Nanobody substitutions at the surface of a DUF2493 protein

Our target is a DUF2493 domain-containing protein, or possibly one domain of it, with this sequence: MKVLIAGSRYYRDYQKILAVVKSLDIDLLIAGGCRGADTLGVRAARQCGIRYVEYPADWQRFGKSAGPIRNAQMLKMEKPDLVLVFHEDLTKSKGTRDMIISASLAGISYRIFT

The site combines a strand, the loop after it and a neighbouring helical surface. Our binder is a nanobody that starts as: QVQLVESGGGSVQAGGSLRLSCAASGVTDSISVYGWFRQAPGKQREFVAAILASGSDTYYADSVKGRFTITRDNAKNTMYLQMDSLKPEDTAVYYCNAEARTTYSGYIDYWGQGTQVTVSS

This is the structural model for those sequences.
Amino acid sequence: MKVLIAGSRYYRDYQKILAVVKSLDIDLLIAGGCRGADTLGVRAARQCGIRYVEYPADWQRFGKSAGPIRNAQMLKMEKPDLVLVFHEDLTKSKGTRDMIISASLAGISYRIFT
Amino acid sequence: QVQLVESGGGSVQAGGSLRLSCAASGVTDSISVYGWFRQAPGKQREFVAAILASGSDTYYADSVKGRFTITRDNAKNTMYLQMDSLKPEDTAVYYCNAEARTTYSGYIDYWGQGTQVTVSS
Repeated sequence: MKVLIAGSRYYRDYQKILAVVKSLDIDLLIAGGCRGADTLGVRAARQCGIRYVEYPADWQRFGKSAGPIRNAQMLKMEKPDLVLVFHEDLTKSKGTRDMIISASLAGISYRIFT
Repeated sequence: QVQLVESGGGSVQAGGSLRLSCAASGVTDSISVYGWFRQAPGKQREFVAAILASGSDTYYADSVKGRFTITRDNAKNTMYLQMDSLKPEDTAVYYCNAEARTTYSGYIDYWGQGTQVTVSS
């Protein structure tokens, strides 16, 4: 299955991310290229021998729209089966909530971990 | 190679309208987004509008939201920027852009030559 990792730039619980990644039959891990959850997700994929692709936001090119565009690129280009969200407090991240809303509107399942 | 050619620029009075076109050739499945950017004299190039290559999702800079509309004609492989309620501050060279994804985490940008838009007060 294809899995998209999203979440906080400050998320640090690698063992939780690794455990979740190991619990799934992942063919491709998709991440936004940010620090925190994105970077730890890619590290987990590397440790497990899972293929991955990164979609870093192009802040210089798109400014304020870079995050939303990158999120939509990941959902539209890769069409993941599942979105995994790792965030200590979703009330504090509009970008992560935007990803959840976009996944829901596209009919893509998601799971949230704190 | 991906090639982008802009047209439709010109001079217009404030409050007027223009429609820019961008004809794309050599397009590949790796193209993820098309966009319009602009550069006024002495300023950095700035984002105007974007449309996803796979779908109809659109994005706009705050300065043009509600006045500009980006669209695509899939049959002609052509992108458009409809510019309404033009202001003197919209005066710039407008560039068509396409972004292609690489295998892991890279981008390749393709740019047109630009088309001049001049808005007189």

All structures and effects here come from a structure prediction model rather than measurement, and real binding may differ. Numbering is sequential along each chain, not by an antibody scheme.

The target's strand runs from Y52 to Y55, and the helical part of the site lies between R61 and E78. The binder's CDR3 loop reaches the strand and target R61. Its CDR1 and CDR2 loops meet the helical surface, while its framework residues F37 and F47 rest against target F62. We compare each candidate with the parent, the best design so far.

We begin with V33L in CDR1, and predicted affinity is much higher. Valine only grazes target F62 and Q73, whereas leucine, one carbon longer, settles against target F62 and I69. Better filling of this hydrophobic patch probably outweighs the loss of a salt bridge between binder D57 and target K76. This candidate becomes the parent.

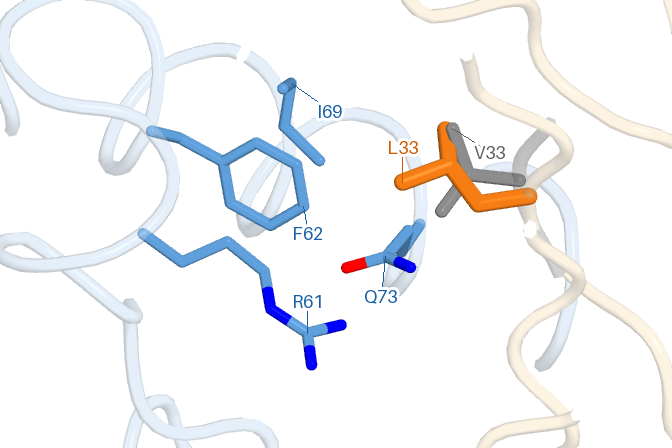
V33L is shown with the old side chain in gray, the new one in orange, and target R61, F62, I69 and Q73 in blue. Throughout, dashed lines are the polar contacts of just the one model drawn; only those that persist from model to model count as bonds in the text.

With Y59V in CDR2, predicted binding is much weaker. The tyrosine lies against target P68 and I69, and with valine the binder has no reliable placement. A short, branched side chain presumably cannot cover the surface that the ring does.

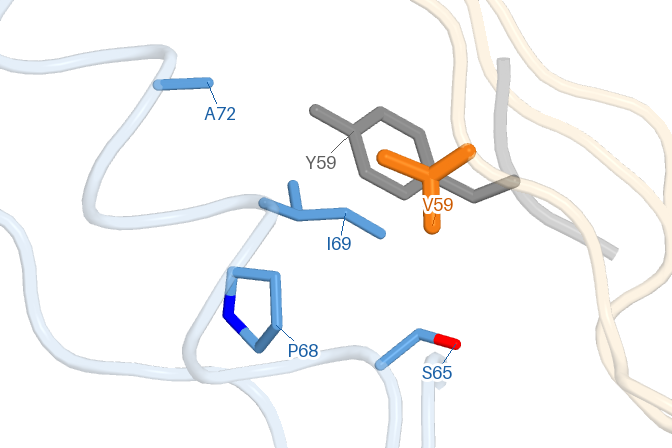
Y59V is shown with target S65, P68, I69 and A72.

S105R in CDR3 is predicted to be neutral. Serine skims target E54 and P56, while arginine presses against both and forms a salt bridge with E54. Binder R101 also gains a hydrogen bond to target Y55. These additions bring no clear advantage, so we keep serine.

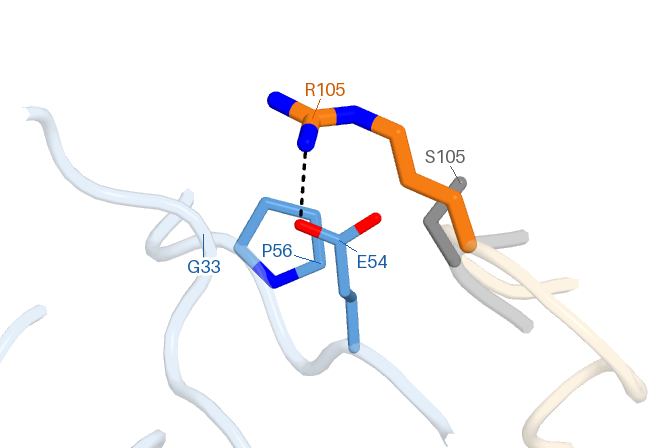
S105R appears beside target G33, E54 and P56.

Next door, Y104T leaves predicted affinity about the same. The tyrosine leans on target Y52, and its backbone hydrogen-bonds to that of target E54. Threonine holds no lasting contact, which suggests that the tyrosine contributes little overall.

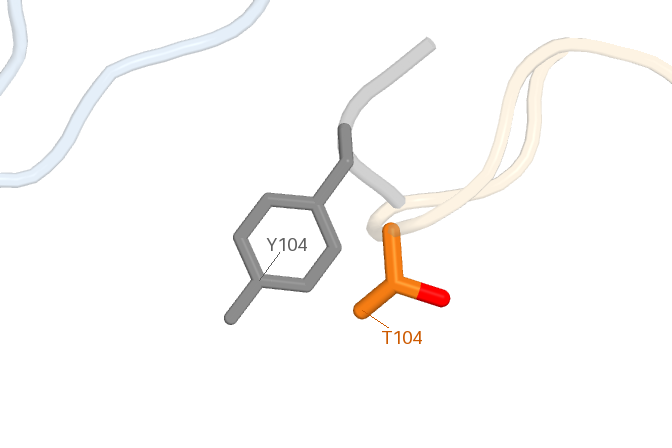
Y104T is shown with the old binder laid onto the new pose and no target residue near enough to draw.

For Y104H, the predicted effect is also negligible. Histidine only brushes target Y52, V53 and E54, replacing the tyrosine's packing and backbone bond. Again, close contact by an aromatic ring here seems dispensable.

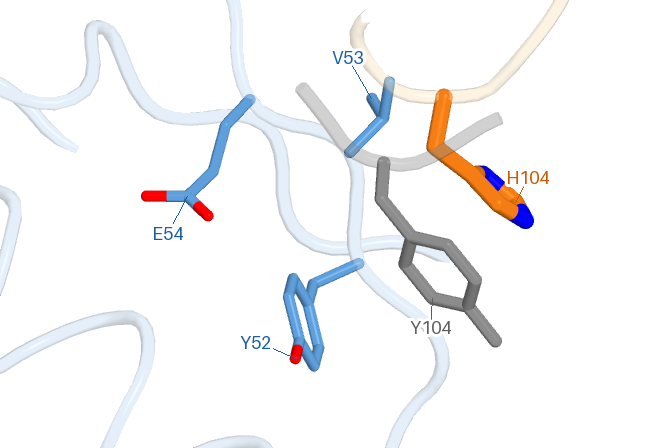
Y104H is drawn with target Y52, V53 and E54.

S105G makes little difference to predicted binding. The serine's glancing contacts with target E54 and P56 become equally light ones with V53 and E54. Since removing the side chain matters as little as enlarging it, this position looks permissive.

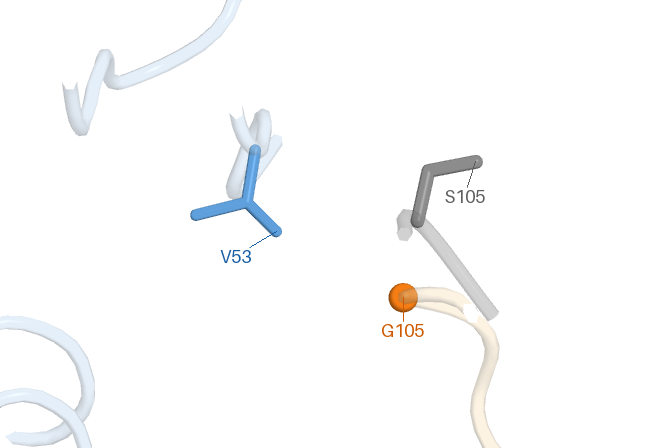
S105G is shown near target V53, with the old binder laid onto the new pose.

Further along CDR3, Y107E has a negative predicted effect. The tyrosine sits just within reach of target D58 and R61, and glutamate finds no consistent partner. Such light contacts explain little, though a negative charge near target D58 could be unfavorable.

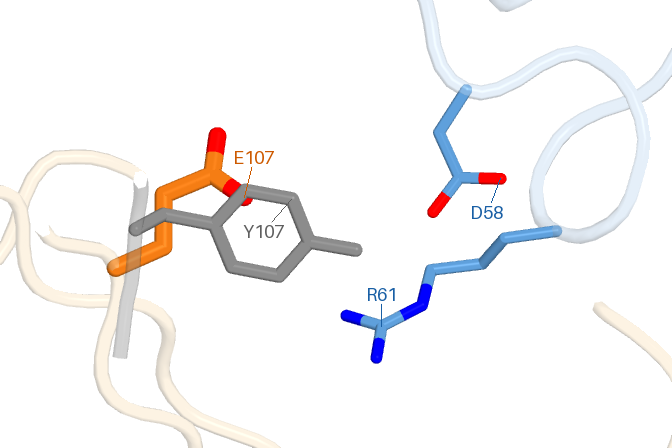
Y107E appears with target D58 and R61.

In CDR2, L52G is predicted to be strongly deleterious. Leucine rests on target A72 and K76, and glycine has no side chain to reach them. Binder Y104 picks up contact with target V53, but that apparently cannot replace the nonpolar cover on the helix.

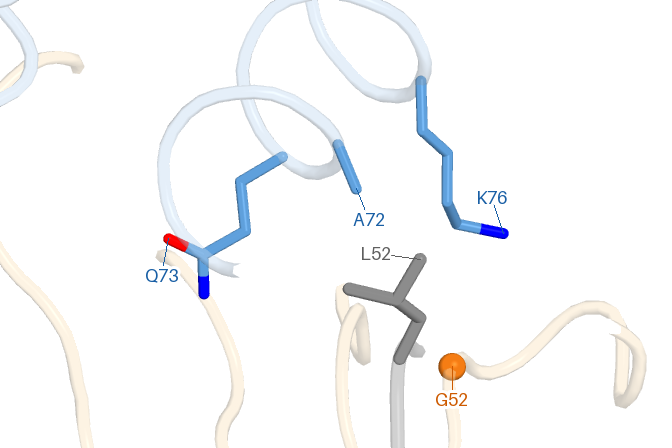
L52G is shown with target A72, Q73 and K76.

R101Y in CDR3 gives much lower predicted affinity. Arginine lies along target Y55, whereas the tyrosine candidate cannot be placed with confidence. A rigid ring may be a poor replacement for a flexible, positively charged chain here.

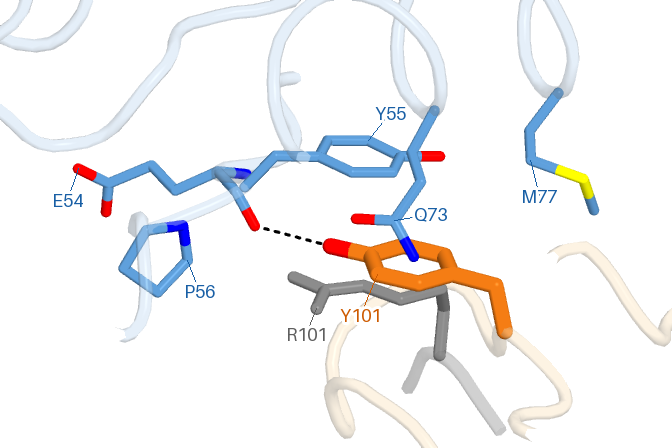
R101Y is drawn among target E54, Y55, P56, Q73 and M77.

With L52W, predicted binding is essentially unchanged. Tryptophan keeps the leucine's contacts with target A72 and K76 and extends to I69 and Q73. Elsewhere, binder Y60 and N97 gain hydrogen bonds and Y104 gains packing, but binder S32 loses target Q73 and M77, and binder L33 loses target I69. The gains seem to be offset in CDR1, and leucine stays.

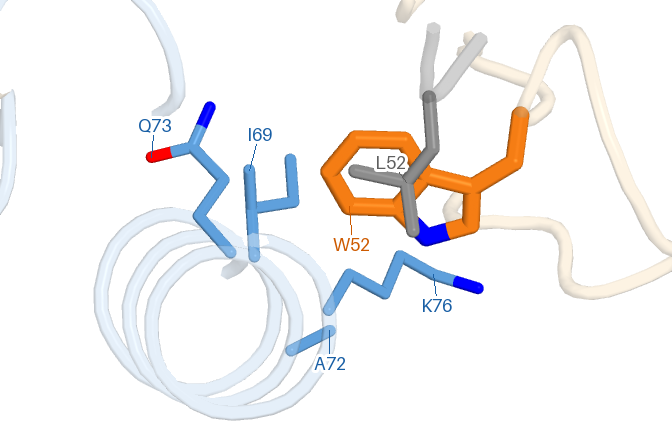
L52W is shown against target I69, A72, Q73 and K76.

Y104S is predicted to be neutral. Serine retains the backbone bond to target E54 and contacts target V53 instead of Y52. A backbone bond needs no particular side chain, and the tyrosine's bulk once more appears unnecessary.

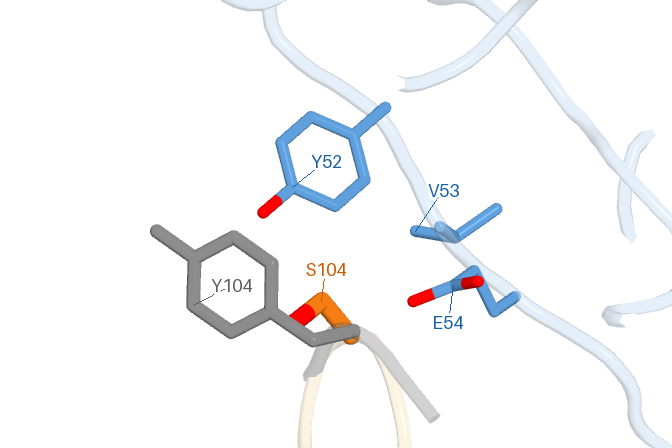
Y104S appears beside target Y52, V53 and E54.

Near the end of CDR3, D109P has a strongly negative predicted effect. Aspartate forms a salt bridge with target R61, and with proline no dependable binding arrangement emerges. Proline both removes the charge and constrains the backbone, so either change could be responsible.

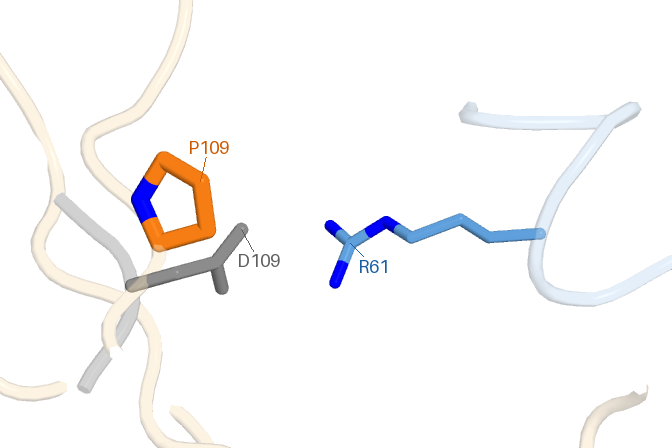
D109P is shown with target R61.

For L52E, predicted binding is much weaker. The leucine's packing against target A72 and K76 gives way to an uncertain placement of the binder, although glutamate might have paired with that lysine. Together with glycine and tryptophan, this suggests that the position needs hydrophobic bulk.

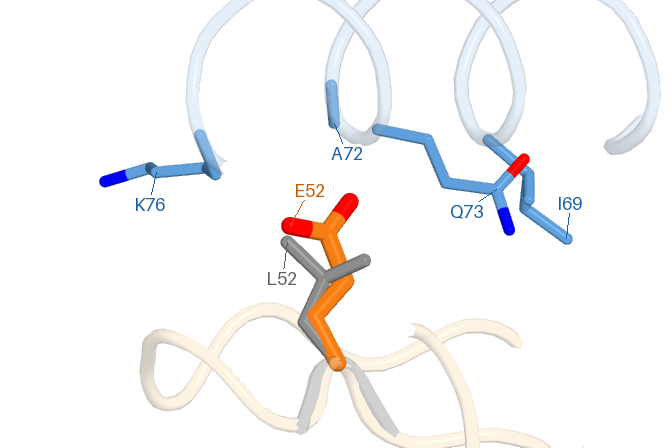
The L52E candidate is laid onto the parent's pose, with target I69, A72, Q73 and K76.

S105T has no appreciable predicted effect. Where serine lightly meets target E54 and P56, threonine sits more firmly against E54, and binder N97 gains a hydrogen bond to target R61. As with arginine, closer contact here brings no evident benefit, and the parent is unchanged.

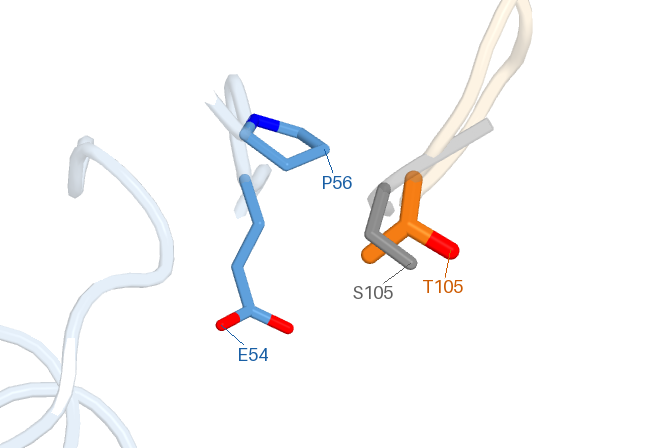
S105T is drawn with target E54 and P56.

E99Q in CDR3 is predicted to be beneficial. Glutamate makes a salt bridge with target R61 and a hydrogen bond to target Q73, and glutamine keeps only the latter. Binder L52 gains packing with target Q73 and binder R101 with target E78, although binder K65 comes near the like-charged target K64. A neutral amide may cost less to bury than a carboxylate. We carry E99Q forward alongside V33L.

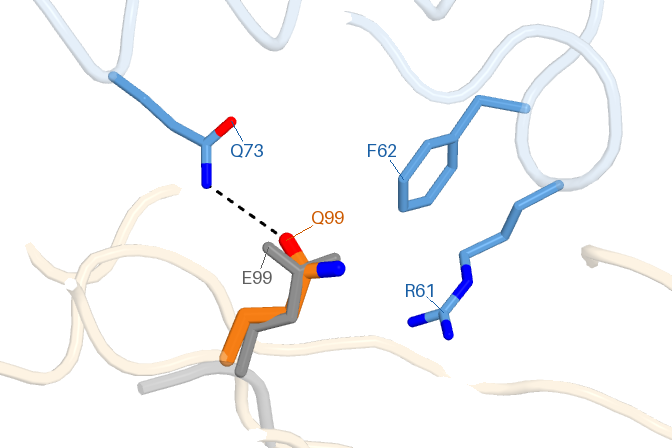
E99Q is shown with target R61, F62 and Q73.

R101F makes predicted affinity much lower. In the current parent, arginine lies against target Y55 and E78 and forms a salt bridge with E78. Phenylalanine touches target Y55 and Q73 but cannot make that bridge, and the backbone bonds from binder Y104 and G106 to target E54 disappear. Since both aromatic replacements fare poorly, the arginine's charge and reach probably help hold CDR3 against the strand.

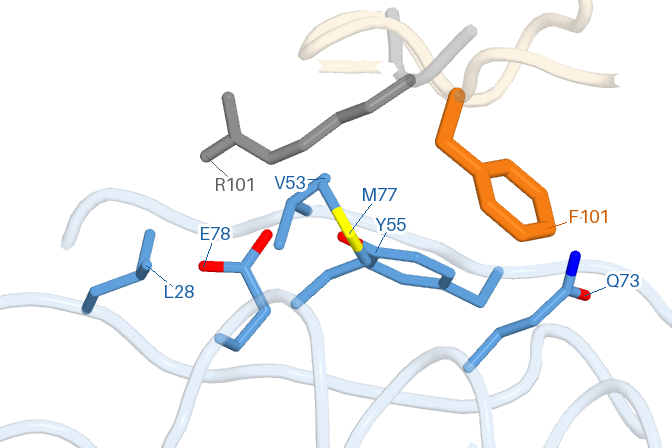
R101F appears among target L28, V53, Y55, Q73, M77 and E78.

With Y104P, predicted binding is stronger. In this parent the tyrosine offers only its backbone bond to target E54, while proline keeps that bond and nestles against target Y52. Binder R101 gains contact with target V53 and binder S105 with target E54, though binder Y107 loses its hold on target Q73. Threonine, histidine and serine make little difference in the earlier parent, so proline may help by stiffening the loop in a shape that suits the strand. This candidate becomes the parent.

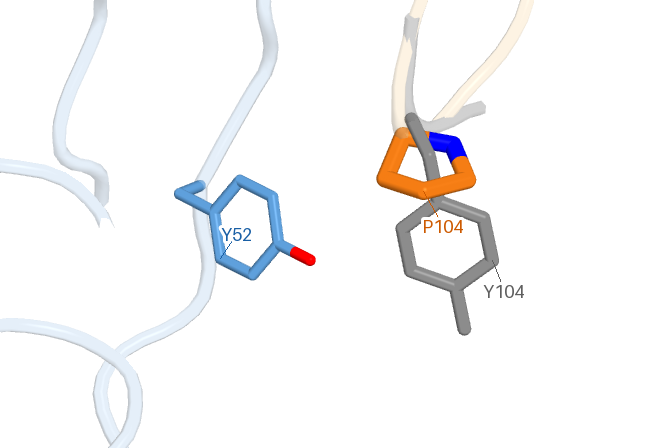
Y104P is shown beside target Y52.

For P104R, the predicted effect is negative. Arginine preserves both the contact with target Y52 and the backbone bond to target E54. Nearby, however, binder R101 loses its packing against target V53, its hydrogen bond to Y55 and its salt bridge with E78, gaining only a bond to the backbone of target E54. This fits the idea that proline acts through the shape of the loop, and we keep it.

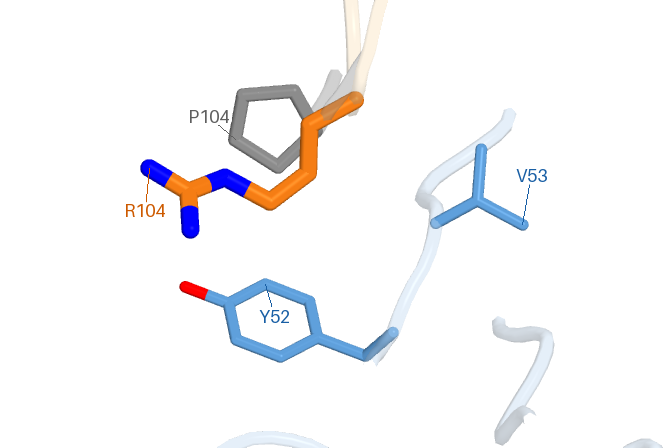
P104R is drawn with target Y52 and V53.

The best design overall is V33L+E99Q+Y104P, with a confidently modelled interface and much higher predicted affinity than the starting nanobody. Its sequence is: QVQLVESGGGSVQAGGSLRLSCAASGVTDSISLYGWFRQAPGKQREFVAAILASGSDTYYADSVKGRFTITRDNAKNTMYLQMDSLKPEDTAVYYCNAQARTTPSGYIDYWGQGTQVTVSS

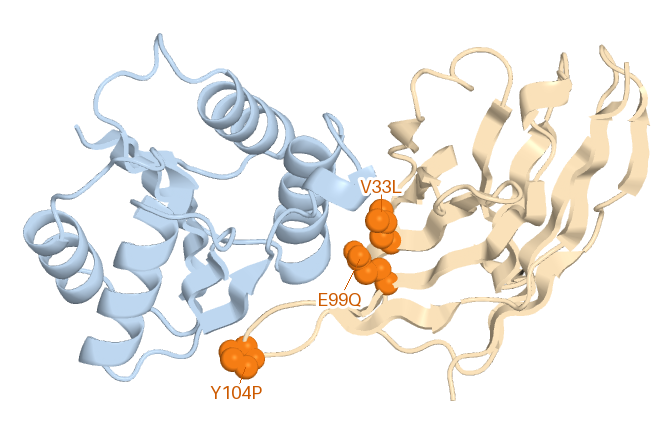
The whole final complex is shown with the target in pale blue, the binder in pale orange and the side chains of V33L+E99Q+Y104P as orange spheres.

So what does this target want from a binder? On the helical surface, the predictions favor substantial hydrophobic side chains: leucine at binder position 33 against target F62 and I69, leucine or tryptophan at binder position 52 over target A72 and K76, and tyrosine at binder position 59 on target P68 and I69. Binder F37 and F47 also cover target F62, though no candidate tests them.

In CDR3, the predictions favor a neutral glutamine at position 99 to bond with target Q73, arginine at 101 to reach target Y55 and E78, and proline at 104, where the loop's backbone pairs with that of target E54. They also favor keeping binder Y107 beside target Y55 and P56, and binder D109 opposite target R61. Binder position 105 accepts small and large side chains alike.

The changes to avoid, by these predictions, are glycine at binder position 52, a short side chain such as valine at 59, glutamate at 52 or 107, an aromatic ring at 101 and proline at 109. An extra salt bridge is no guarantee of stronger predicted binding on this surface, where hydrophobic fit and a well-placed CDR3 appear to count for more.